Side-chain preferences of a nanobody directed at a response regulator

The starting design is a nanobody (VHH) of 126 residues that sits against a largely helical surface of its target, a response regulator transcription factor, touching it with all three complementarity-determining regions (CDRs). All structures and binding effects described here are computed, not measured, and may be mistaken.

Target sequence: MNGLLIDDDEVYARVLQRSLERRGLALRVAHNAHDALDLAQASPPDFALVDLKLGGESGLNLIAPLRALRADMRIILVTGYASVATAVEAIKRGADNYLPKPVTAAALLRALHDEAPLEEAETMTPLSRLEWEHIQQAMQACDGNVSAAARLLGMHRRSLQRKLAKRPGPERRLGEADA

Starting nanobody: QVQLVESGGGLVQAGGSLRLSCAASGLTERTPFLAWFRRAPGKEREFVAAIVVSLDFPYYADSVKGRFTISRDHAKNTVSLQMNSLRPEDTAVYYCAALLVGGQIADLPGGRADYWGQGTRVTVSA

Predicted complex (target, then binder):
């Protein structure tokens, strides 16, 4: 399985590259968007790890071009926690998953297979966690007003209610299970 | 409200060159690609070249790599296709196109677009 890491932090990228190569994943590295697309066009990878911040460019701009090169490419956004809303935009643009920095080889391998984290710290896949975090941020921004949060998220109110009922948090109230 | 108007088509001899231009207006952040497609007589429309609007990064169909160059003029909102070393099989109506982002992130080689120009005819004589 061949990967492309797109991150302007050269030291971080080298460390991750070596870690994944020890796990049998060949990883090419690009430090900007144009080099990334040059490498991807020459040899489309099986997966791409796309950093949100690439110097003067947004990694979001890479999702559509990468998908265009290979329909089954696994495109995973790698970003700082504070960028949850942007990571949700990446999913809407066609990214397959999201991983917070710093990325571990174990977390990446699970994200490539849409598997739940191995540790008890998380009970759902990275993509499911990202969706849940976006929902919680929208609810917080709207002071718990479900109708307002649903409008912010671009979904029907009842759909949001169902998602809220299915996702227990540490402090969730009993009885949010209806549609 | 996306409007695409092609120009620059014509008759040219094999081995010659021609430059197509597309005036694009009404583009938004949700149109990540501008592209050229072509339709030869009796054939289906096929992808020729595309440019990533935000990055000015080009894509080419294998049949035109090394001969055609797509570029963009940001100030004029135009996309151009420089066609060199033309062959009779390049004869077609060439269409400028724009592709939307979202749940219709279409595979560029799959030939899908959301907005189309009227087309400009290119004829390459033997």

Numbering runs sequentially along each chain and follows no antibody scheme. In CDR1, Pro32 and Phe33 rest on target Ala64, with Phe33 also reaching Pro65. In CDR2, Val52 and Tyr59 meet the same target proline, while Leu55 and Phe57 lie along the target helix running from Ala33 to Asp38. In CDR3, Val101 touches target Arg93, and Ile105 touches target Ala64 and Arg67. This design is the first running best, and each round mutates the running best and is compared with it.

Round 1 changes Asp56 to Tyr, Phe57 to Gln and Tyr59 to Phe, all in CDR2. Asp56 grazes target His34, and Phe57 covers target His34, Leu37 and Asp38. Tyr59 lies against target Pro65 and Leu69 and hydrogen-bonds to the Pro65 backbone. Predicted affinity is much lower, and the variant has no reliable pose. Losing the ring at position 57 is a plausible cause, although the three mutations cannot be separated.

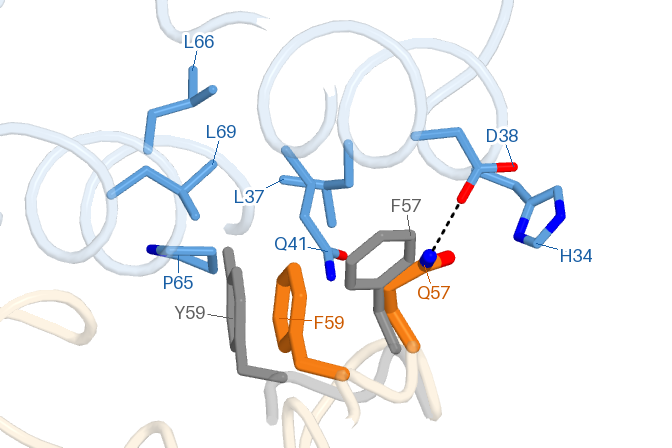
Phe57 to Gln and Tyr59 to Phe near target His34, Leu37, Pro65 and Leu69, with old side chains gray, new ones orange and target residues blue. In every panel, a dashed line is a polar contact in that particular model; the description keeps to bonds found in a majority of the models.

Round 2 changes only Phe57 to Leu, replacing the ring that covers target His34, Leu37 and Asp38. The calculation strongly disfavors it and cannot place the binder with confidence. Since leucine is also nonpolar, hydrophobicity alone seems insufficient here, and a flat ring may fit this helix better than a branched chain.

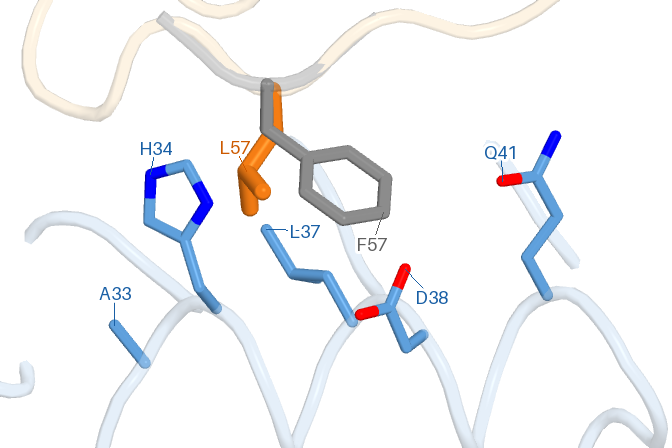
Phe57 to Leu, overlaid on the starting pose beside target His34, Leu37 and Asp38.

Round 3 combines Phe33 to Leu, Leu55 to Tyr and Tyr59 to Met. Both original aromatic residues touch target Pro65, while Leu55 rests on target Ala33 and makes a backbone hydrogen bond with His34. The combination is predicted to be damaging, and its contacts are uncertain. Either removing two rings from around the proline or adding bulk at position 55 could be responsible.

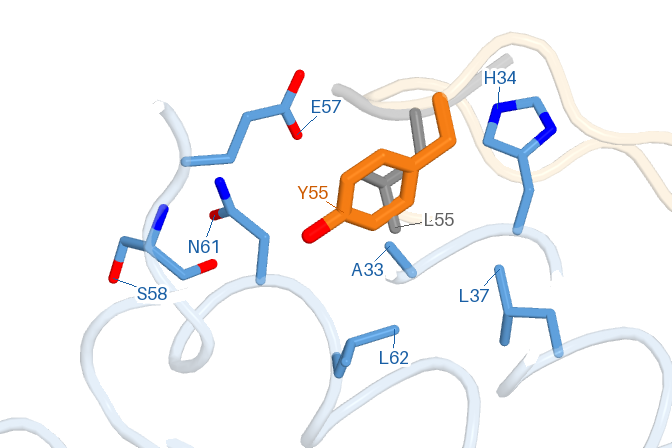
Leu55 to Tyr among target Ala33, His34, Asn61 and Leu62.

Round 4 pairs Phe33 to Ile with Ser54 to Gly. Phe33 lies over target Ala64 and Pro65, whereas Ser54 only brushes target Asn61. Predicted affinity is far lower, with no dependable pose. Isoleucine, which branches close to the backbone, may not cover the same surface as the ring, and glycine may loosen CDR2.

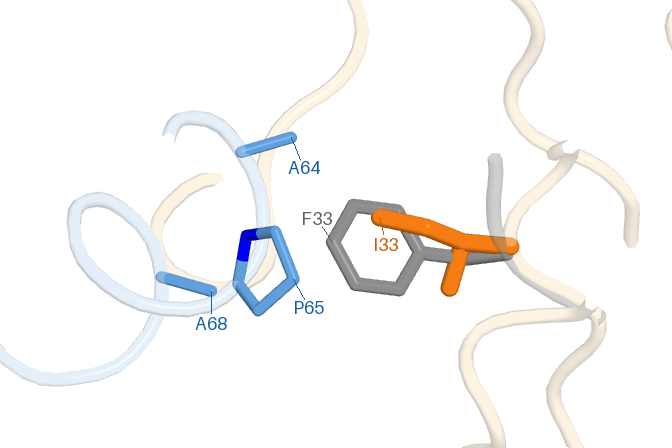
Phe33 to Ile, overlaid on the starting pose beside target Ala64, Pro65 and Ala68.

Round 5 changes Ile105 to Gln at the point where CDR3 leans on target Ala64 and Arg67. This single mutation is predicted to be highly damaging, and no clear binding arrangement emerges. The position probably needs a nonpolar side chain, as an amide is costly to shield from water unless it finds hydrogen-bonding partners.

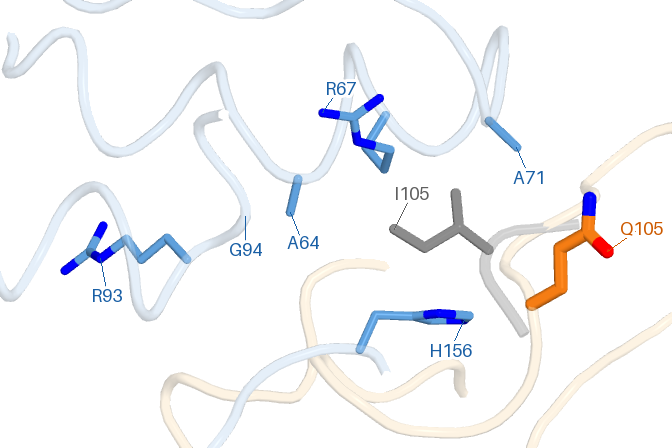
Ile105 to Gln near target Ala64, Arg67 and Ala71.

Round 6 changes Tyr59 to Lys, altering the residue that bridges target Pro65 and Leu69. The variant is strongly disfavored by the calculation, and its position on the target is unresolved. Lysine puts a flexible, charged chain where a ring met two nonpolar residues, which is likely to be a poor match.

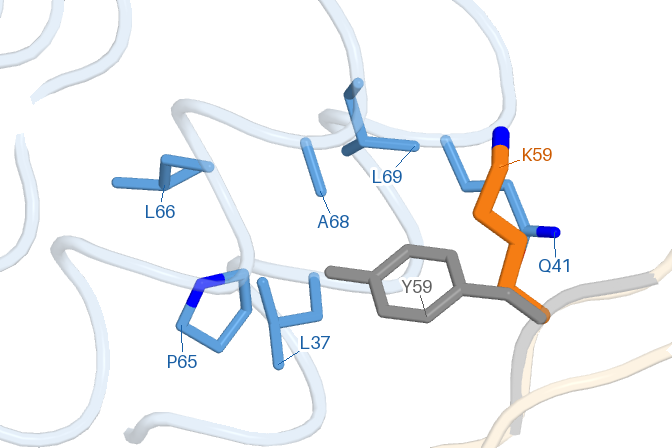
Tyr59 to Lys, overlaid on the starting pose near target Gln41, Pro65 and Leu69.

Round 7 brings together Phe33 to Tyr, Leu55 to Ile and Gly102 to Glu. Phe33 contacts target Ala64 and Pro65, Leu55 contacts target Ala33, and Gly102 in CDR3 just reaches target Lys92. Predicted affinity is much lower. No trustworthy pose shows whether the glutamate pairs with the lysine, and the added hydroxyl, the shifted branch or the loss of glycine could each carry a cost.

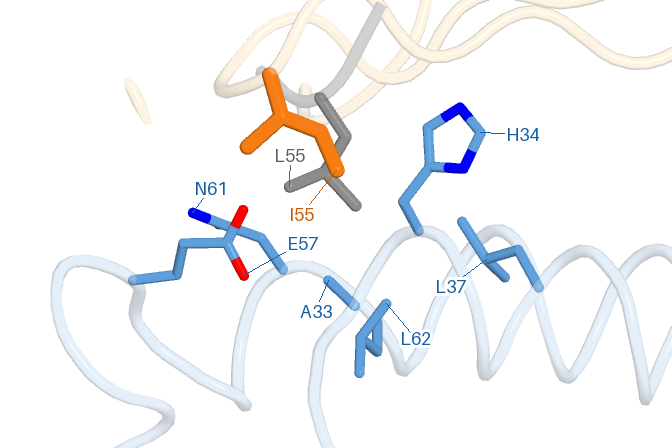
Leu55 to Ile near target Ala33, His34, Asn61 and Leu62.

Round 8 changes Tyr59 to Phe, Ile105 to Leu and Leu108 to His. Tyr59 hydrogen-bonds to the backbone of target Pro65, Ile105 meets target Ala64 and Arg67, and Leu108 has no persistent contact. The set is predicted to be tolerated, with essentially no change, and is not carried forward. Phe59 loses the hydrogen bond but keeps target Pro65 and Leu69 and adds Gln41. Leu105 only grazes target Ala68, and His108 finds no regular partner. Together with round 6, this suggests that the ring at position 59 matters more than its hydroxyl.

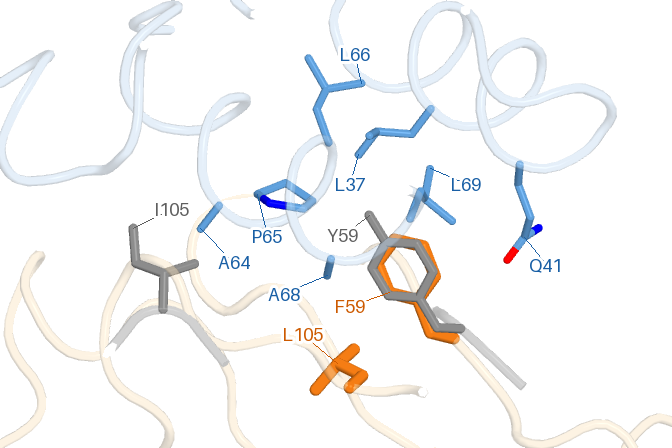
Tyr59 to Phe and Ile105 to Leu near target Gln41, Pro65, Ala68 and Leu69.

Round 9 changes Gly102 to Trp, at a residue in marginal contact with target Lys92. Predicted affinity is lower, and the pose is in doubt. The large indole may lack room, or CDR3 may rely on a backbone shape that glycine adopts more easily.

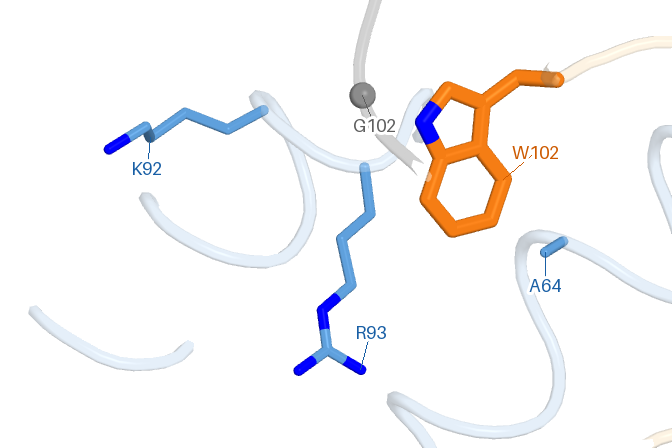
Gly102 to Trp, overlaid on the starting pose near target Ala64, Lys92 and Arg93.

Round 10 changes Leu55 to Asn and Phe57 to Ile, two residues that together span target Ala33, His34, Leu37 and Asp38. The pair is predicted to be severely damaging and yields no credible complex. This agrees with the effect of a branched chain at position 57 in round 2, though a polar residue at 55 may also contribute.

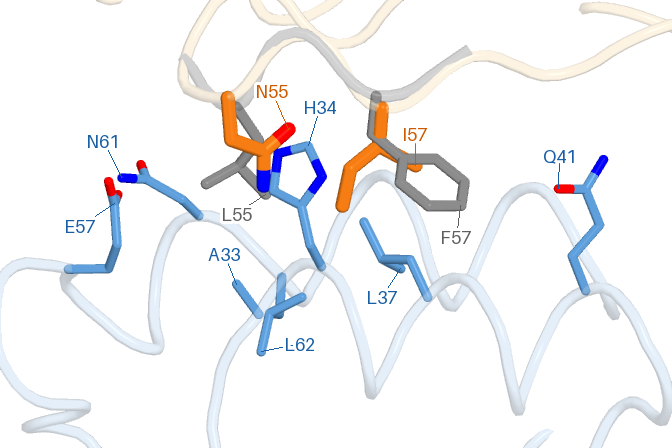
Leu55 to Asn and Phe57 to Ile, overlaid on the starting pose beside target Ala33, His34 and Leu37.

Round 11 combines Ser54 to Tyr, Phe57 to Gln and Gly102 to Tyr. The serine and glycine lightly touch target Asn61 and Lys92, respectively, while Phe57 sits on the helix bearing target His34. The calculation heavily disfavors the variant and leaves its placement uncertain. Ring loss at 57 and bulk at 102 resemble the changes in rounds 2 and 9, so little can be concluded about Tyr54.

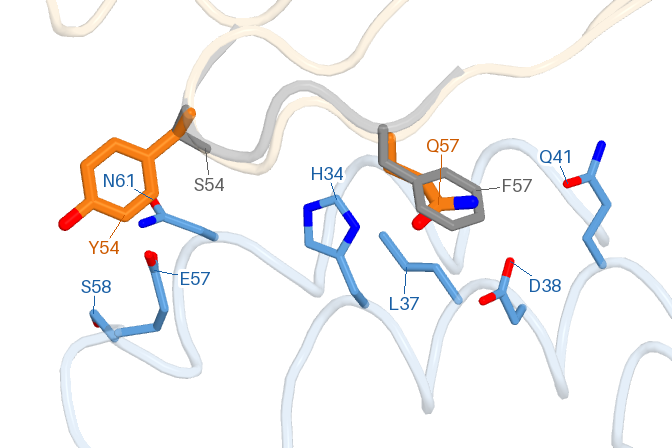
Phe57 to Gln and Ser54 to Tyr, overlaid on the starting pose near target His34, Asp38 and Asn61.

Round 12 changes Pro32 to Leu and Phe57 to His. Pro32 touches target Ala64, and Phe57 touches target His34, Leu37 and Asp38. Predicted affinity is much higher, and the variant becomes the running best. Leu32 reaches both Ala64 and Pro65 of the target, while His57 stays against target His34 and Leu37 and hydrogen-bonds to His34 and Asp38. Histidine keeps a flat ring and adds polar nitrogens, which probably suits this partly polar patch, although the gain cannot be assigned to either mutation alone.

The pose also shifts. Binder Tyr59 gains contact with target Gln41 and gives up its hydrogen bond to Pro65, Phe33 leaves target Ala64, and Leu55 loses its backbone hydrogen bond with target His34. Those original contacts appear dispensable in the new arrangement.

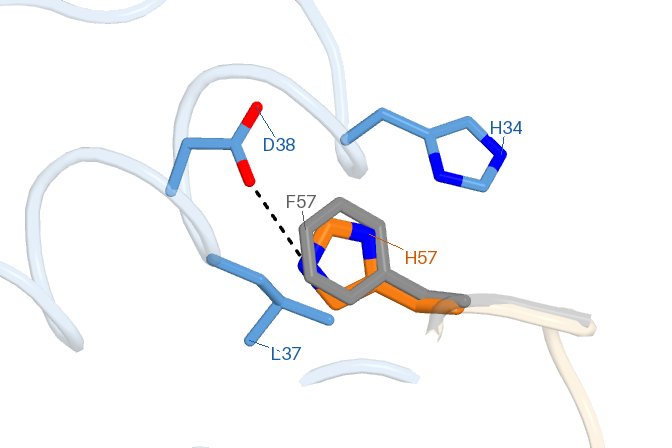
Phe57 to His beside target His34, Leu37 and Asp38, with the earlier binder overlaid on the variant's pose.

Round 13 changes Arg30 to Leu, Gln104 to Leu and Ile105 to Leu. Arg30 in CDR1 has no lasting target contact. Gln104 hydrogen-bonds to the backbone of target Arg67 and touches Ala68 and Ala71, while Ile105 now lies on target Ala68 and Leu69, with a backbone-to-backbone hydrogen bond to Ala68. The set is predicted to be advantageous, and all three mutations join the running best. Leu104 keeps both alanine contacts without the hydrogen bond, Leu105 retains its backbone bond and touches target Gln41 and Leu69, and Leu30 remains unengaged. Leucines plausibly suit this alanine-rich surface, but their individual contributions are unknown.

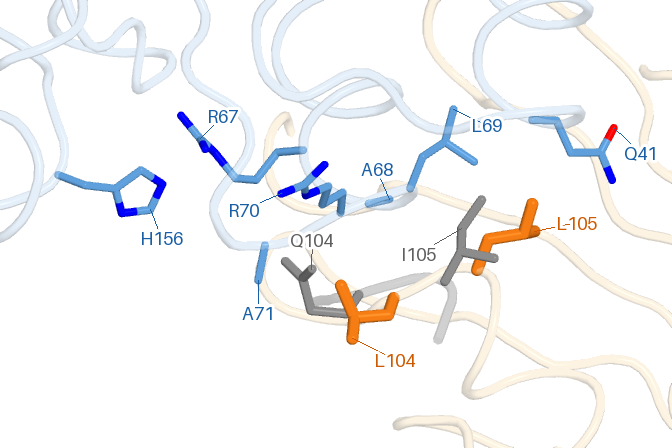
Gln104 to Leu and Ile105 to Leu near target Gln41, Arg67, Ala68, Leu69 and Ala71.

Round 14 pairs Leu55 to Phe with His57 to Gln. Leu55 is now nestled among target Ala33, Glu57, Asn61 and Leu62, and binder His57 hydrogen-bonds to target His34 and Asp38. Predicted affinity is far lower, and no pose is convincing. Glutamine offers hydrogen bonds but no ring, which may be insufficient, and phenylalanine may crowd the space around position 55.

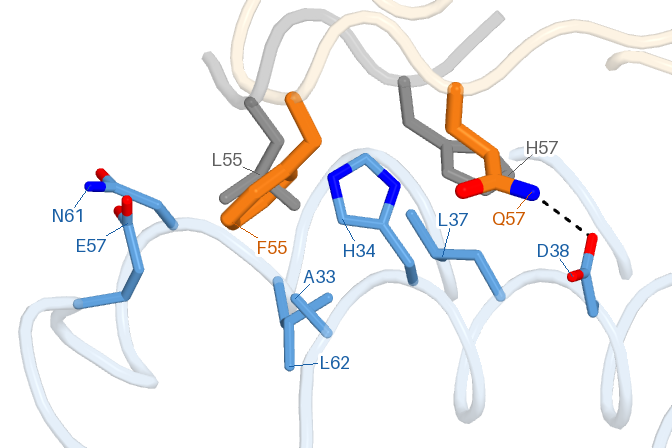
Leu55 to Phe and His57 to Gln near target Ala33, His34, Asp38 and Leu62.

Round 15 changes Phe33 to Met, Ser54 to Thr and His57 to Leu. In the running best, Phe33 rests on target Ala68, Ser54 hydrogen-bonds to the backbone of target Asn61, and His57 engages target His34, Leu37 and Asp38. The combination is strongly disfavored by the calculation, leaving no reliable contacts to inspect. Leucine has neither the ring nor the polar atoms of histidine, a likely cause given round 2, though the other mutations may add to the loss.

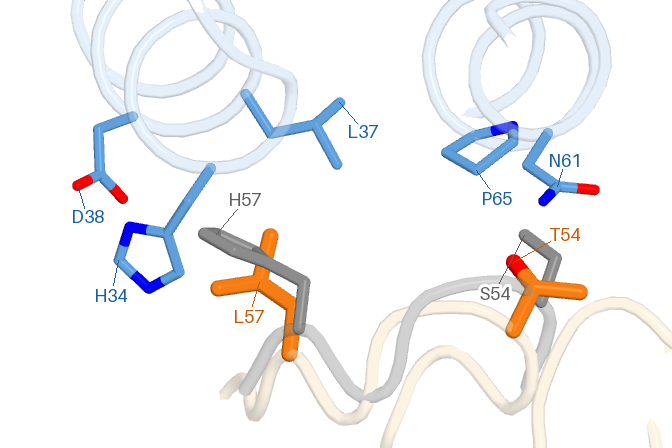
His57 to Leu and Ser54 to Thr near target His34, Leu37, Asp38 and Asn61.

Round 16 changes Pro109 to Glu, at a CDR3 position with no sustained target contact. Predicted affinity is higher, and the mutation is carried into the running best. Glu109 has no sustained contact either, but binder Val101 gains one with target Ala64, and Leu55 loses one with target Glu57. These differences do not clearly explain the gain, which might arise indirectly from loop shape or charge.

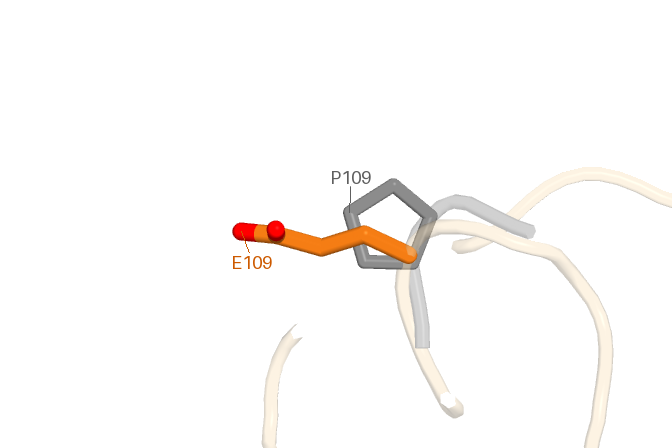
Pro109 to Glu, with no target residue near enough to be drawn.

Round 17 changes Leu32 to Asp, where CDR1 covers target Ala64 and Pro65. The mutation is predicted to be damaging and is not kept. Asp32 retains the alanine contact but loses the proline, while binder Leu55 regains target Glu57. A short, charged side chain probably covers this nonpolar patch less well than leucine does.

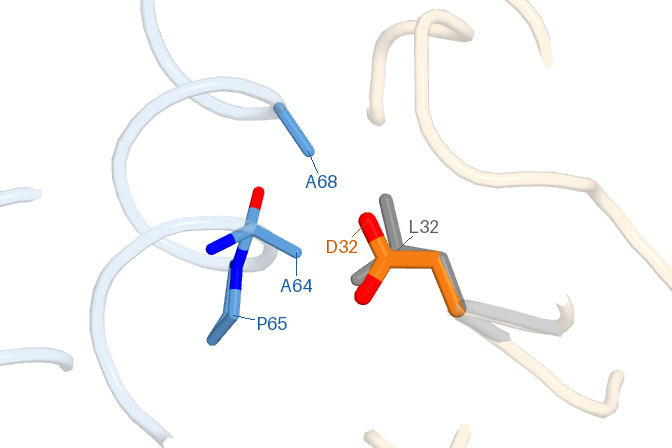
Leu32 to Asp near target Ala64, Pro65 and Ala68, with the earlier binder overlaid on the variant's pose.

The best design overall is that of round 16. It carries Arg30 to Leu, Pro32 to Leu, Phe57 to His, Gln104 to Leu, Ile105 to Leu and Pro109 to Glu. Its predicted affinity is much higher than that of the start, and its interface is modelled with confidence.

Final nanobody: QVQLVESGGGLVQAGGSLRLSCAASGLTELTLFLAWFRRAPGKEREFVAAIVVSLDHPYYADSVKGRFTISRDHAKNTVSLQMNSLRPEDTAVYYCAALLVGGLLADLEGGRADYWGQGTRVTVSA

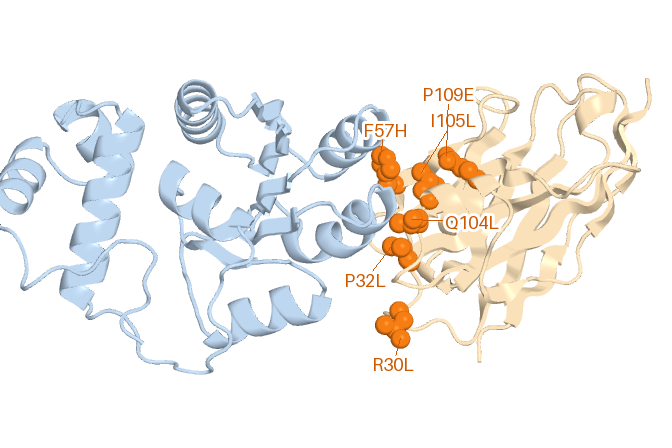
The whole final complex, with the target pale blue, the binder pale orange and the side chains that differ from the start as orange spheres.

The predictions favor a binder that meets target His34, Leu37 and Asp38 with a flat ring at position 57, preferably a histidine able to form hydrogen bonds, as seen alongside Leu32. Along the target stretch from Ala64 to Ala71 they favor nonpolar cover, supplied by binder Leu32, Phe33, Val52, Val101, Leu104 and Leu105, with a backbone hydrogen bond from Leu105 to target Ala68. An aromatic residue appears preferable at binder position 59, which finally rests on target Gln41. Binder Ser54 and Leu55 are reasonable to keep beside target Asn61, although they, like Phe33, are changed only in combination. Away from the direct contacts, glutamate is favored over proline at 109.

The calculations argue against aliphatic side chains or glutamine at binder position 57, aspartate at 32, lysine at 59, glutamine at 105 and bulk in place of Gly102. Polar groups at this interface appear to be favored where the target offers them partners, and disfavored where they replace nonpolar contact with its alanines, proline and leucines.